Target, a DUF6710 family protein from Aneurinibacillus migulanus (possibly one domain of it): MHQILGKSSKYLYKDDFDNFISYEKFIDEAKIVGKLATINLGFDPVLTRPWNEKRLVNAFSNIGRGKRGGEWTEEENHEAELGLLFGITFVSSGNHSITAGILNNEGQLKINSIYDMSKIFPYIYCDGVNYFRKREDSLYAPVRNYSLVVVFEIGRLINEQRNSGNSI

Starting binder, a 66-residue minibinder: MTKPAKELKKVRKIFKKYIDSDSNSEENIKIVLKILAQQSVDDDDDGSPGGFDDKSLEKIAKALQQ

The predicted pose of the binder on its target:
């Protein structure tokens, strides 16, 4: 999730009761306890950072049906988090092997680190350049990845529809 | 208004139209999110600044029309 918002040494936002909410506190409170999700690498959105080209080439060359390593299999070093509302899985460990699964349209992840991200939108907005705290009209963090700003805004639109269109 | 802010307004206008008209088009939204996730990997390899060109917006719009 920090891939979207970035990190600041300051608080994320002030809630309706003027409490300072850190990024870490927001994430801890957003966690959905006792839920398990199965994520299909072939068609579910999964964000990886395969930072090492040699490791990526190795993983893709060896992992997959008909390849030396065989079909993609989840391993203990695979760590990922699911952000609900978006339905995006954010990989923190296993980036290269998971990317190989994505590229092969193969494999599944079982994820128990699941977060309800809908609570962020009353407090944070983005103007395309920076993320701002809505209540204070103050800067939270600069945009670091523009594609993820679009993800954030898609999430905002979905949340607005759920709150107003069909249910309210 | 900056160039990224103008582009974000265009993106918001496009997606609002489709989301409001088809509240359960989860398949199209998943396609868009996969495109954006893969594009974020390409954008993020050197920390380059953001900005959507017209081609990126057309990819997003085409994904919504399926």
């Amino acid at each position: 999730m920090h891939q979207i918002l970035g990190k600041s040494s300051k608080y994320l936002y002030k809630d309706d009761f003027d409490n300072f909410i850190s990024y870490e506190k927001f994430i801890d409170e957003a966690k959905i306890v006792g839920k398990l999700a199965t994520i299909n690498l072939g068609f579910d959105p999964v964000l990886t950072r395969p930072w090492n080209e040699k490791r990526l080439v190795n993983a893709f060359s060896n992992i997959g049906r008909g390849k030396r390593g065989g079909e993609w299999t989840e391993e203990e070093n695979h760590e990922a988090e699911l952000g609900l509302l978006f339905g995006i899985t954010f990989v923190s460990s296993g980036n290269h092997s998971i990317t190989a699964g994505i590229l092969n349209n193969e494999g599944q992840l079982k994820i128990n680190s699941i977060y309800d991200m809908s609570k962020i939108f009353p407090y944070i907005y983005c103007d395309g350049v920076n993320y701002f705290r809505k209540r204070e009209d103050s800067l939270y963090a600069p945009v670091r990845n523009y594609s993820l700003v679009v993800v954030f805004e898609i999430g905002r639109l979905i949340n607005e529809q759920r709150n107003s269109g069909n249910s309210i | 208004m900056t160039k990224p802010a103008k582009e974000l307004k265009k993106v918001r206008k496009i997606f609002k139209k489709y989301i409001d008209s088809d509240s359960n088009s989860e398949e199209n939204i998943k396609i868009v999110l996969k495109i954006l996730a893969q594009q974020s990997v390409d954008d993020d390899d050197d920390g380059s600044p953001g900005g959507f060109d017209d081609k990126s917006l057309e990819k997003i719009a085409k994904a919504l029309q399926q």

The site comprised a largely hydrophobic target helix, running from Tyr146 to Arg162, the nearby Phe86 and Ile88, and loops spanning Leu41 to Pro50 and Asp127 to Val129. The binder laid two helices across it. All structures and binding outcomes here were computed, and none was measured. Below, replaced residues belong to the binder and their contact partners to the target.

The first candidate was p.Lys34Arg. Lys34 had hydrogen-bonded to the Gly42 backbone and rested against Phe43 and Pro45. Predicted binding was much stronger, and this became the baseline. Arginine kept the packing and bonded to the backbones of Leu41, Asp44 and Ile102, probably because its guanidinium group can reach several carbonyls at once.

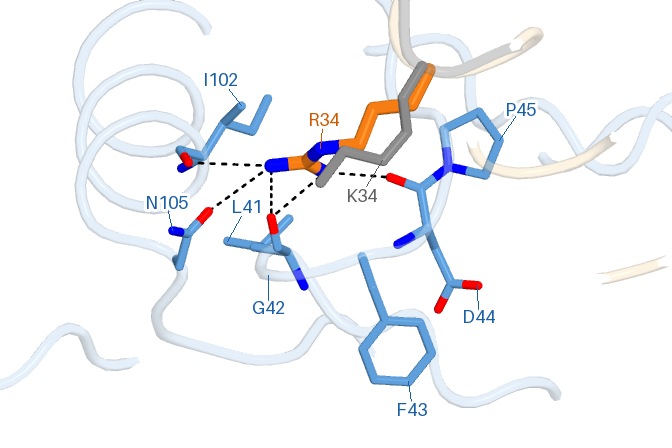
The p.Lys34Arg replacement near target Leu41 to Pro45 and Ile102, with the old side chain gray, the new one orange and target residues blue. These views use one predicted model apiece and draw its polar contacts as dashes; the discussion ignores those that don't recur across predictions.

In p.Val32Leu + p.Gly50Phe, the old residues had only grazed Ile154 and Tyr146, respectively. Predicted affinity fell sharply. No reliable binding geometry emerged; added bulk or lost glycine flexibility may have been responsible.

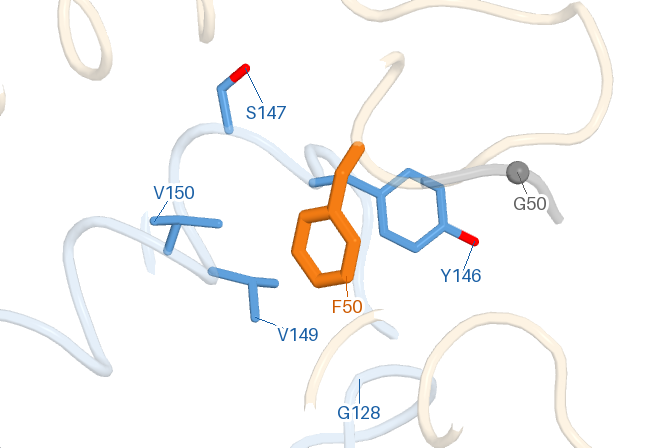
The p.Gly50Phe replacement, overlaid on the earlier pose, near target Tyr146, Ser147 and Val150.

Next came p.Ala5Lys + p.Ala37Tyr + p.Asp44Arg. Ala5 had brushed Asp127, Ala37 had contacted Leu47, and the binder's Asp44 had formed a salt bridge with Arg49. The combination was predicted to be very damaging. Its placement was uncertain, but an arginine facing Arg49 and a crowded tyrosine were both plausible liabilities.

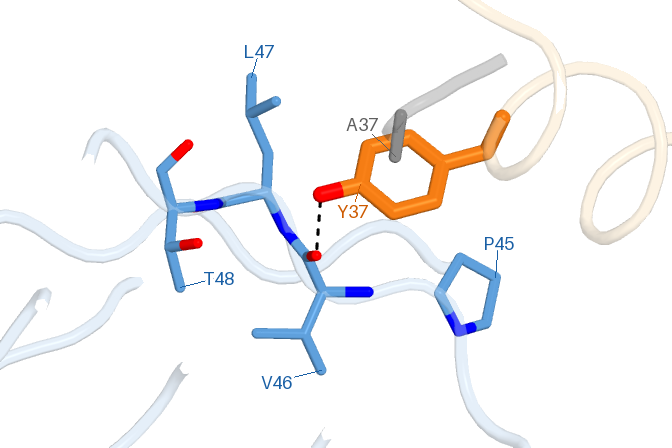
The p.Ala37Tyr replacement beside target Pro45 to Thr48.

The candidate p.Arg34Phe + p.Phe52Gln altered the arginine bonded to the target backbone and a ring lying against Ser147 and Val150. Predicted binding was much weaker. Phe34 touched only Pro45, and Gln52 only Ser147, suggesting costs in both hydrogen bonding and hydrophobic contact.

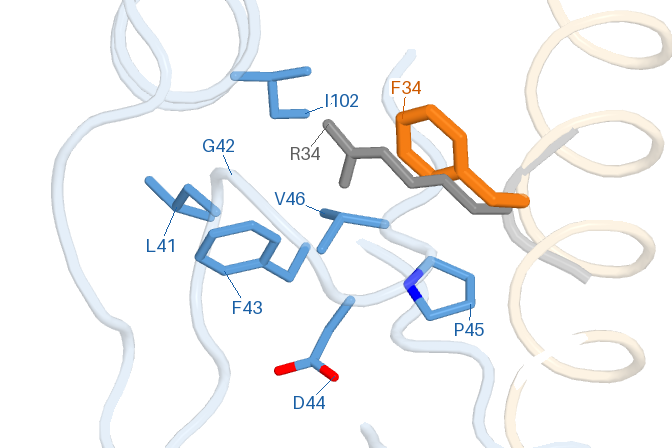
The p.Arg34Phe replacement near target Leu41 to Val46 and Ile102.

The same two residues changed in p.Arg34Phe + p.Phe52Tyr. Predicted affinity dropped steeply. Phe34 met Pro45 and Val46, while Tyr52 shifted to Pro50 and Leu56. The shared loss of backbone hydrogen bonds was a likely cause, although neither candidate isolated it.

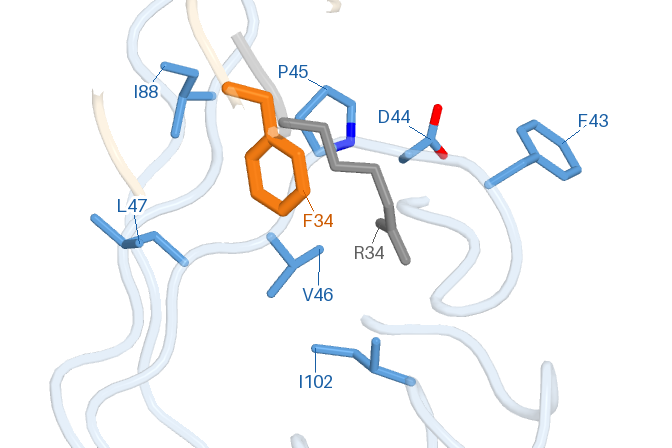
The p.Arg34Phe replacement near target Pro45, Val46 and Leu47.

In p.Lys30Trp + p.Leu33Lys + p.Phe52Lys, Lys30 had paired with the target's Asp44, and Phe52 had covered Ser147 and Val150. Leu33 had occupied a pocket lined by Pro45, Phe86, Ile88, Val151 and Ile154. Predicted binding was far weaker, with no dependable pose. Burying a charge in that oily pocket would be costly, as might losing the salt bridge.

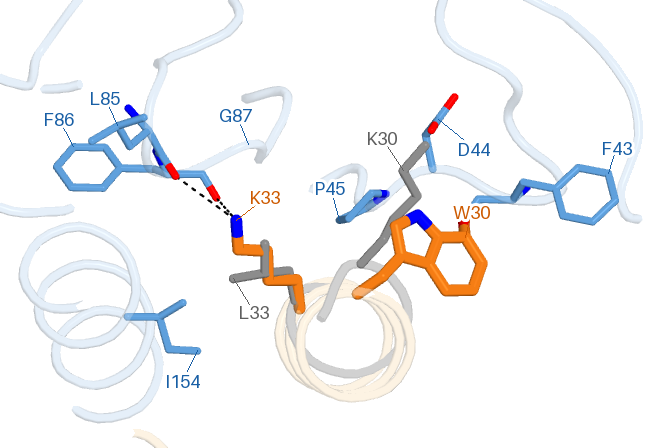
The p.Leu33Lys and p.Lys30Trp replacements near target Asp44, Pro45, Phe86 and Ile154.

The candidate p.Phe15Ile + p.Val41Lys + p.Gly51Leu changed residues touching Ile154, Pro50 and, faintly, Tyr146, in that order. It was predicted to be severely damaging. With no trustworthy complex, the contacts offered no explanation.

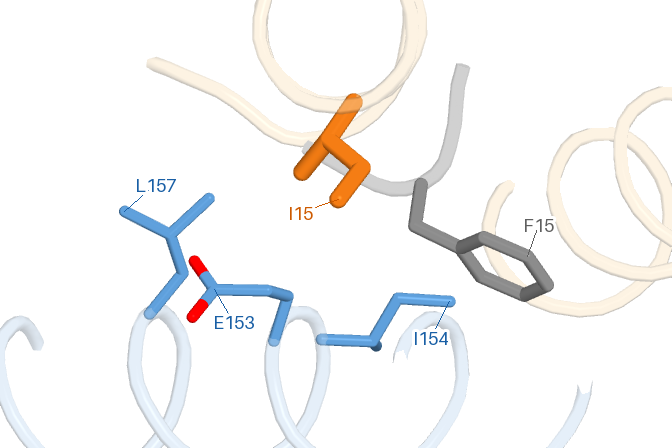
The p.Phe15Ile replacement beside target Glu153, Ile154 and Leu157.

In p.Ile29Arg + p.Pro49Val, Ile29 had leaned on Ile158 and Pro49 had skimmed Tyr146. Predicted affinity fell. Arg29 still met Ile158, and Val49 lightly touched Val143 and Tyr146. A charge beside a hydrophobic residue or a looser loop could have accounted for the decline.

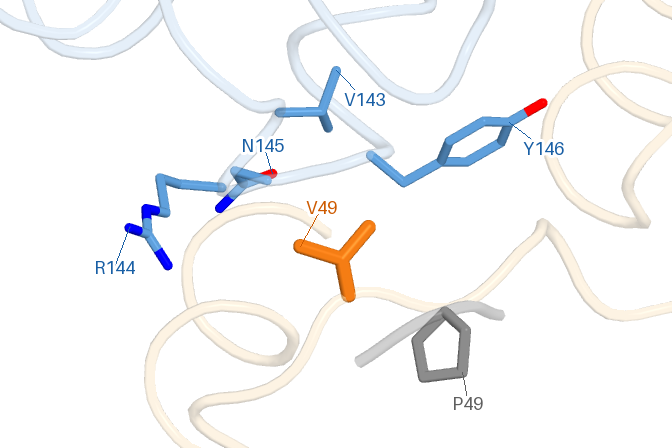
The p.Pro49Val replacement near target Val143 to Tyr146, with the old binder overlaid on the new pose.

The single replacement p.Arg12Asp changed a residue that had salt-bridged to Glu153 and bonded to the Cys126 backbone, while lying near the like-charged Arg156. Predicted binding became much weaker. Asp12 paired with Arg156 but sat close to Glu153 and lost the backbone bond. The original partners apparently mattered more than relieving repulsion from Arg156.

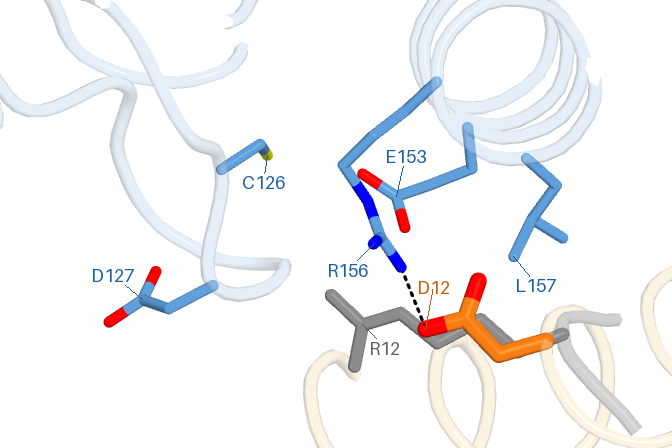
The p.Arg12Asp replacement among target Cys126, Glu153 and Arg156.

The candidate p.Arg12Glu + p.Ile19Val + p.Leu33Val involved that same arginine, an isoleucine against Leu157, Ile158 and Gln161, and the pocket leucine. Predicted affinity fell greatly, and the binder could not be placed reliably. Charge reversal probably hurt again, and the shorter valines may have left gaps.

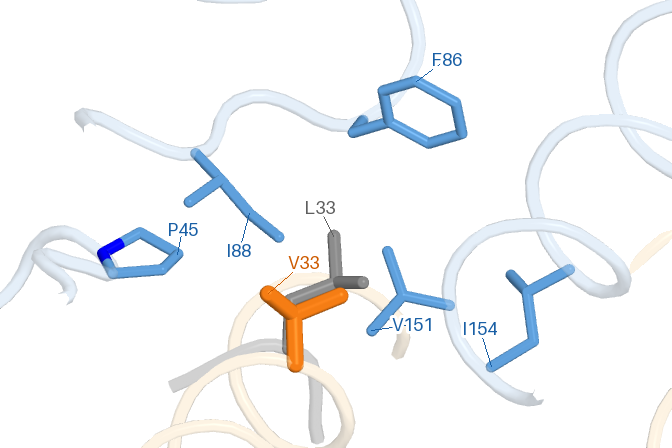
The p.Leu33Val replacement among target Pro45, Phe86, Ile88, Val151 and Ile154.

In p.Leu33Ala + p.Gln38Asp, the pocket leucine changed alongside a glutamine that had scarcely reached Ile102. The pair was predicted to be highly damaging. No convincing pose resulted, perhaps because alanine left the pocket mostly empty.

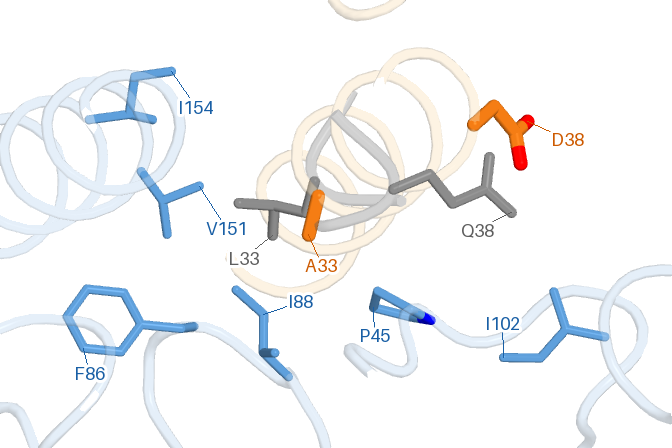
The p.Leu33Ala and p.Gln38Asp replacements near target Phe86, Ile88, Ile102 and Val151.

Then came p.Leu33Phe + p.Ala37Val + p.Ser40Ala. Leu33 had sat in the pocket and Ala37 against Leu47; Ser40 had touched Leu148 and hydrogen-bonded to Arg49 and Asn145. Predicted affinity rose sharply, making this the baseline. Phe33 kept the pocket contacts and added Ile158, while Val37 added Val46 and Ile88. Ala40 lost the Arg49 bond but retained its backbone bond to Asn145. Fuller hydrophobic packing was the likely benefit, though no replacement could be credited alone.

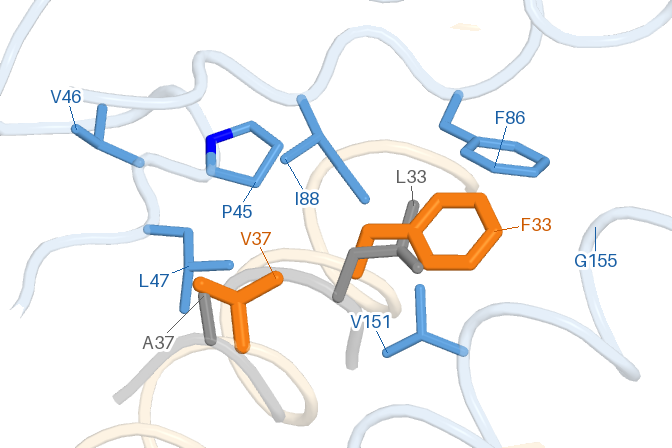
The p.Leu33Phe and p.Ala37Val replacements near target Val46, Leu47, Phe86 and Ile88.

In p.Pro4His + p.Arg34Lys, Pro4 had rested on Gly128 and Val129, and Arg34 was by then bonded to the backbones of Leu41, Gly42 and Asp44. The pair was predicted to be advantageous and became the baseline. His4 lay against Tyr146, to which the binder's Glu7 gained a hydrogen bond, and Lys34 retained the Leu41 and Asp44 bonds. Since arginine had earlier outperformed lysine, the gain may have come from the contacts around Tyr146, but this was not isolated.

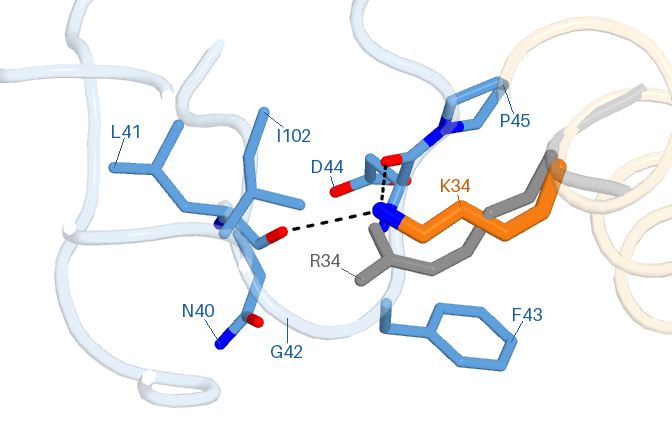
The p.Arg34Lys replacement beside target Leu41 to Pro45.

The candidate p.His4Phe exchanged the ring lying against Tyr146. Predicted binding was weaker. Phe4 touched Tyr146 and Gly128, but hydrogen bonds from the binder's Glu7 to Tyr146 and its Ser21 to Gln161 disappeared. Histidine's smaller, polar ring may have better accommodated the neighboring Glu7 bond.

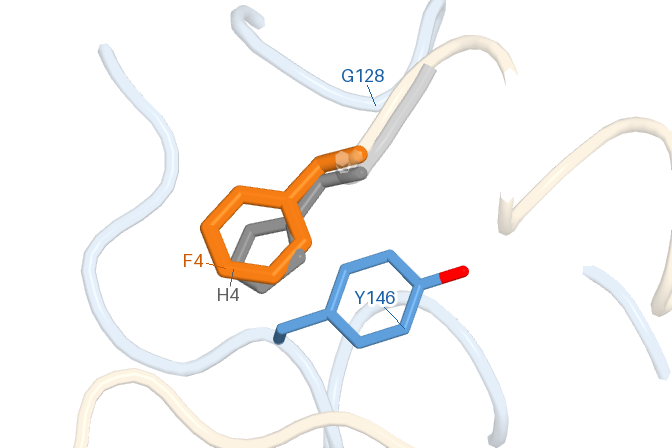
The p.His4Phe replacement beside target Gly128 and Tyr146.

On its own, p.Phe15Ile replaced the ring resting on Ile154. Predicted affinity fell steeply. Ile15 reached both Ile154 and Leu157, yet the binder's Glu7 lost Tyr146 and its Arg12 no longer packed against Glu153. The branched side chain may have seated the first helix differently, so an extra contact did not mean a better fit.

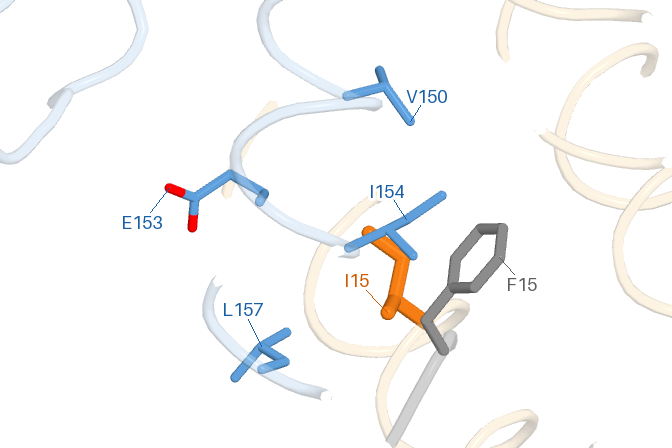
The p.Phe15Ile replacement near target Val150, Ile154 and Leu157.

In p.His4Phe + p.Glu27Asp + p.Lys34Arg, His4 had met Tyr146, Glu27 had lacked a consistent partner, and Lys34 had bonded to the Leu41 and Asp44 backbones. The combination was predicted to be damaging. Asp27 reached Phe43 and Arg34 added a bond to Asn105, but with Phe4 present the binder's Glu7 again lost its bond to Tyr146, a possible reason for the decline.

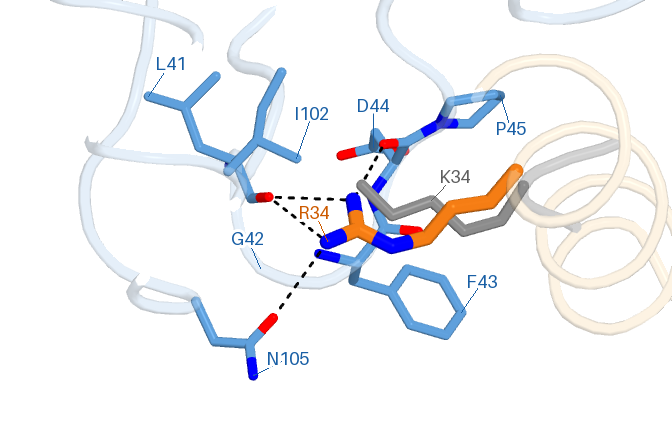
The p.Lys34Arg replacement near target Leu41 to Pro45 and Asn105.

The best design overall therefore carried p.Pro4His + p.Leu33Phe + p.Ala37Val + p.Ser40Ala, with position 34 back at lysine. Its interface was modelled with confidence, and its predicted binding was much stronger than the starting binder's.

Final sequence: MTKHAKELKKVRKIFKKYIDSDSNSEENIKIVFKILVQQAVDDDDDGSPGGFDDKSLEKIAKALQQ

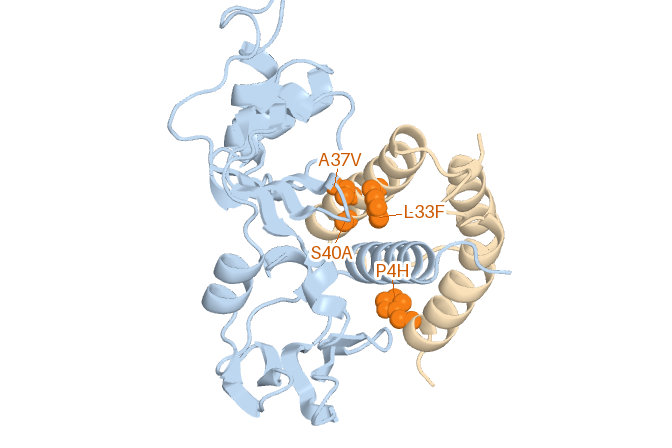
The final complex, with the target pale blue, the binder pale orange and side chains that differ from the start shown as orange spheres.

For this target, the predictions favored a well-filled hydrophobic center: phenylalanine at binder position 33 in the Phe86 and Ile88 pocket, together with valine at 37 and alanine at 40, and phenylalanine retained at 15 against Ile154 and at 52 against Val150. Around it, they favored Arg12 facing Glu153, lysine or arginine at 34 to bond with the loop backbone, and His4 with Glu7 at Tyr146. The binder's Lys30 and Asp44 kept their salt bridges to the target's Asp44 and Arg49.

Single replacements argued most clearly against aspartate at 12, isoleucine at 15 and phenylalanine at 4. Combined replacements suggested, less certainly, avoiding small or charged side chains at 33, phenylalanine at 34, and bulky residues in place of the loop glycines at 50 and 51.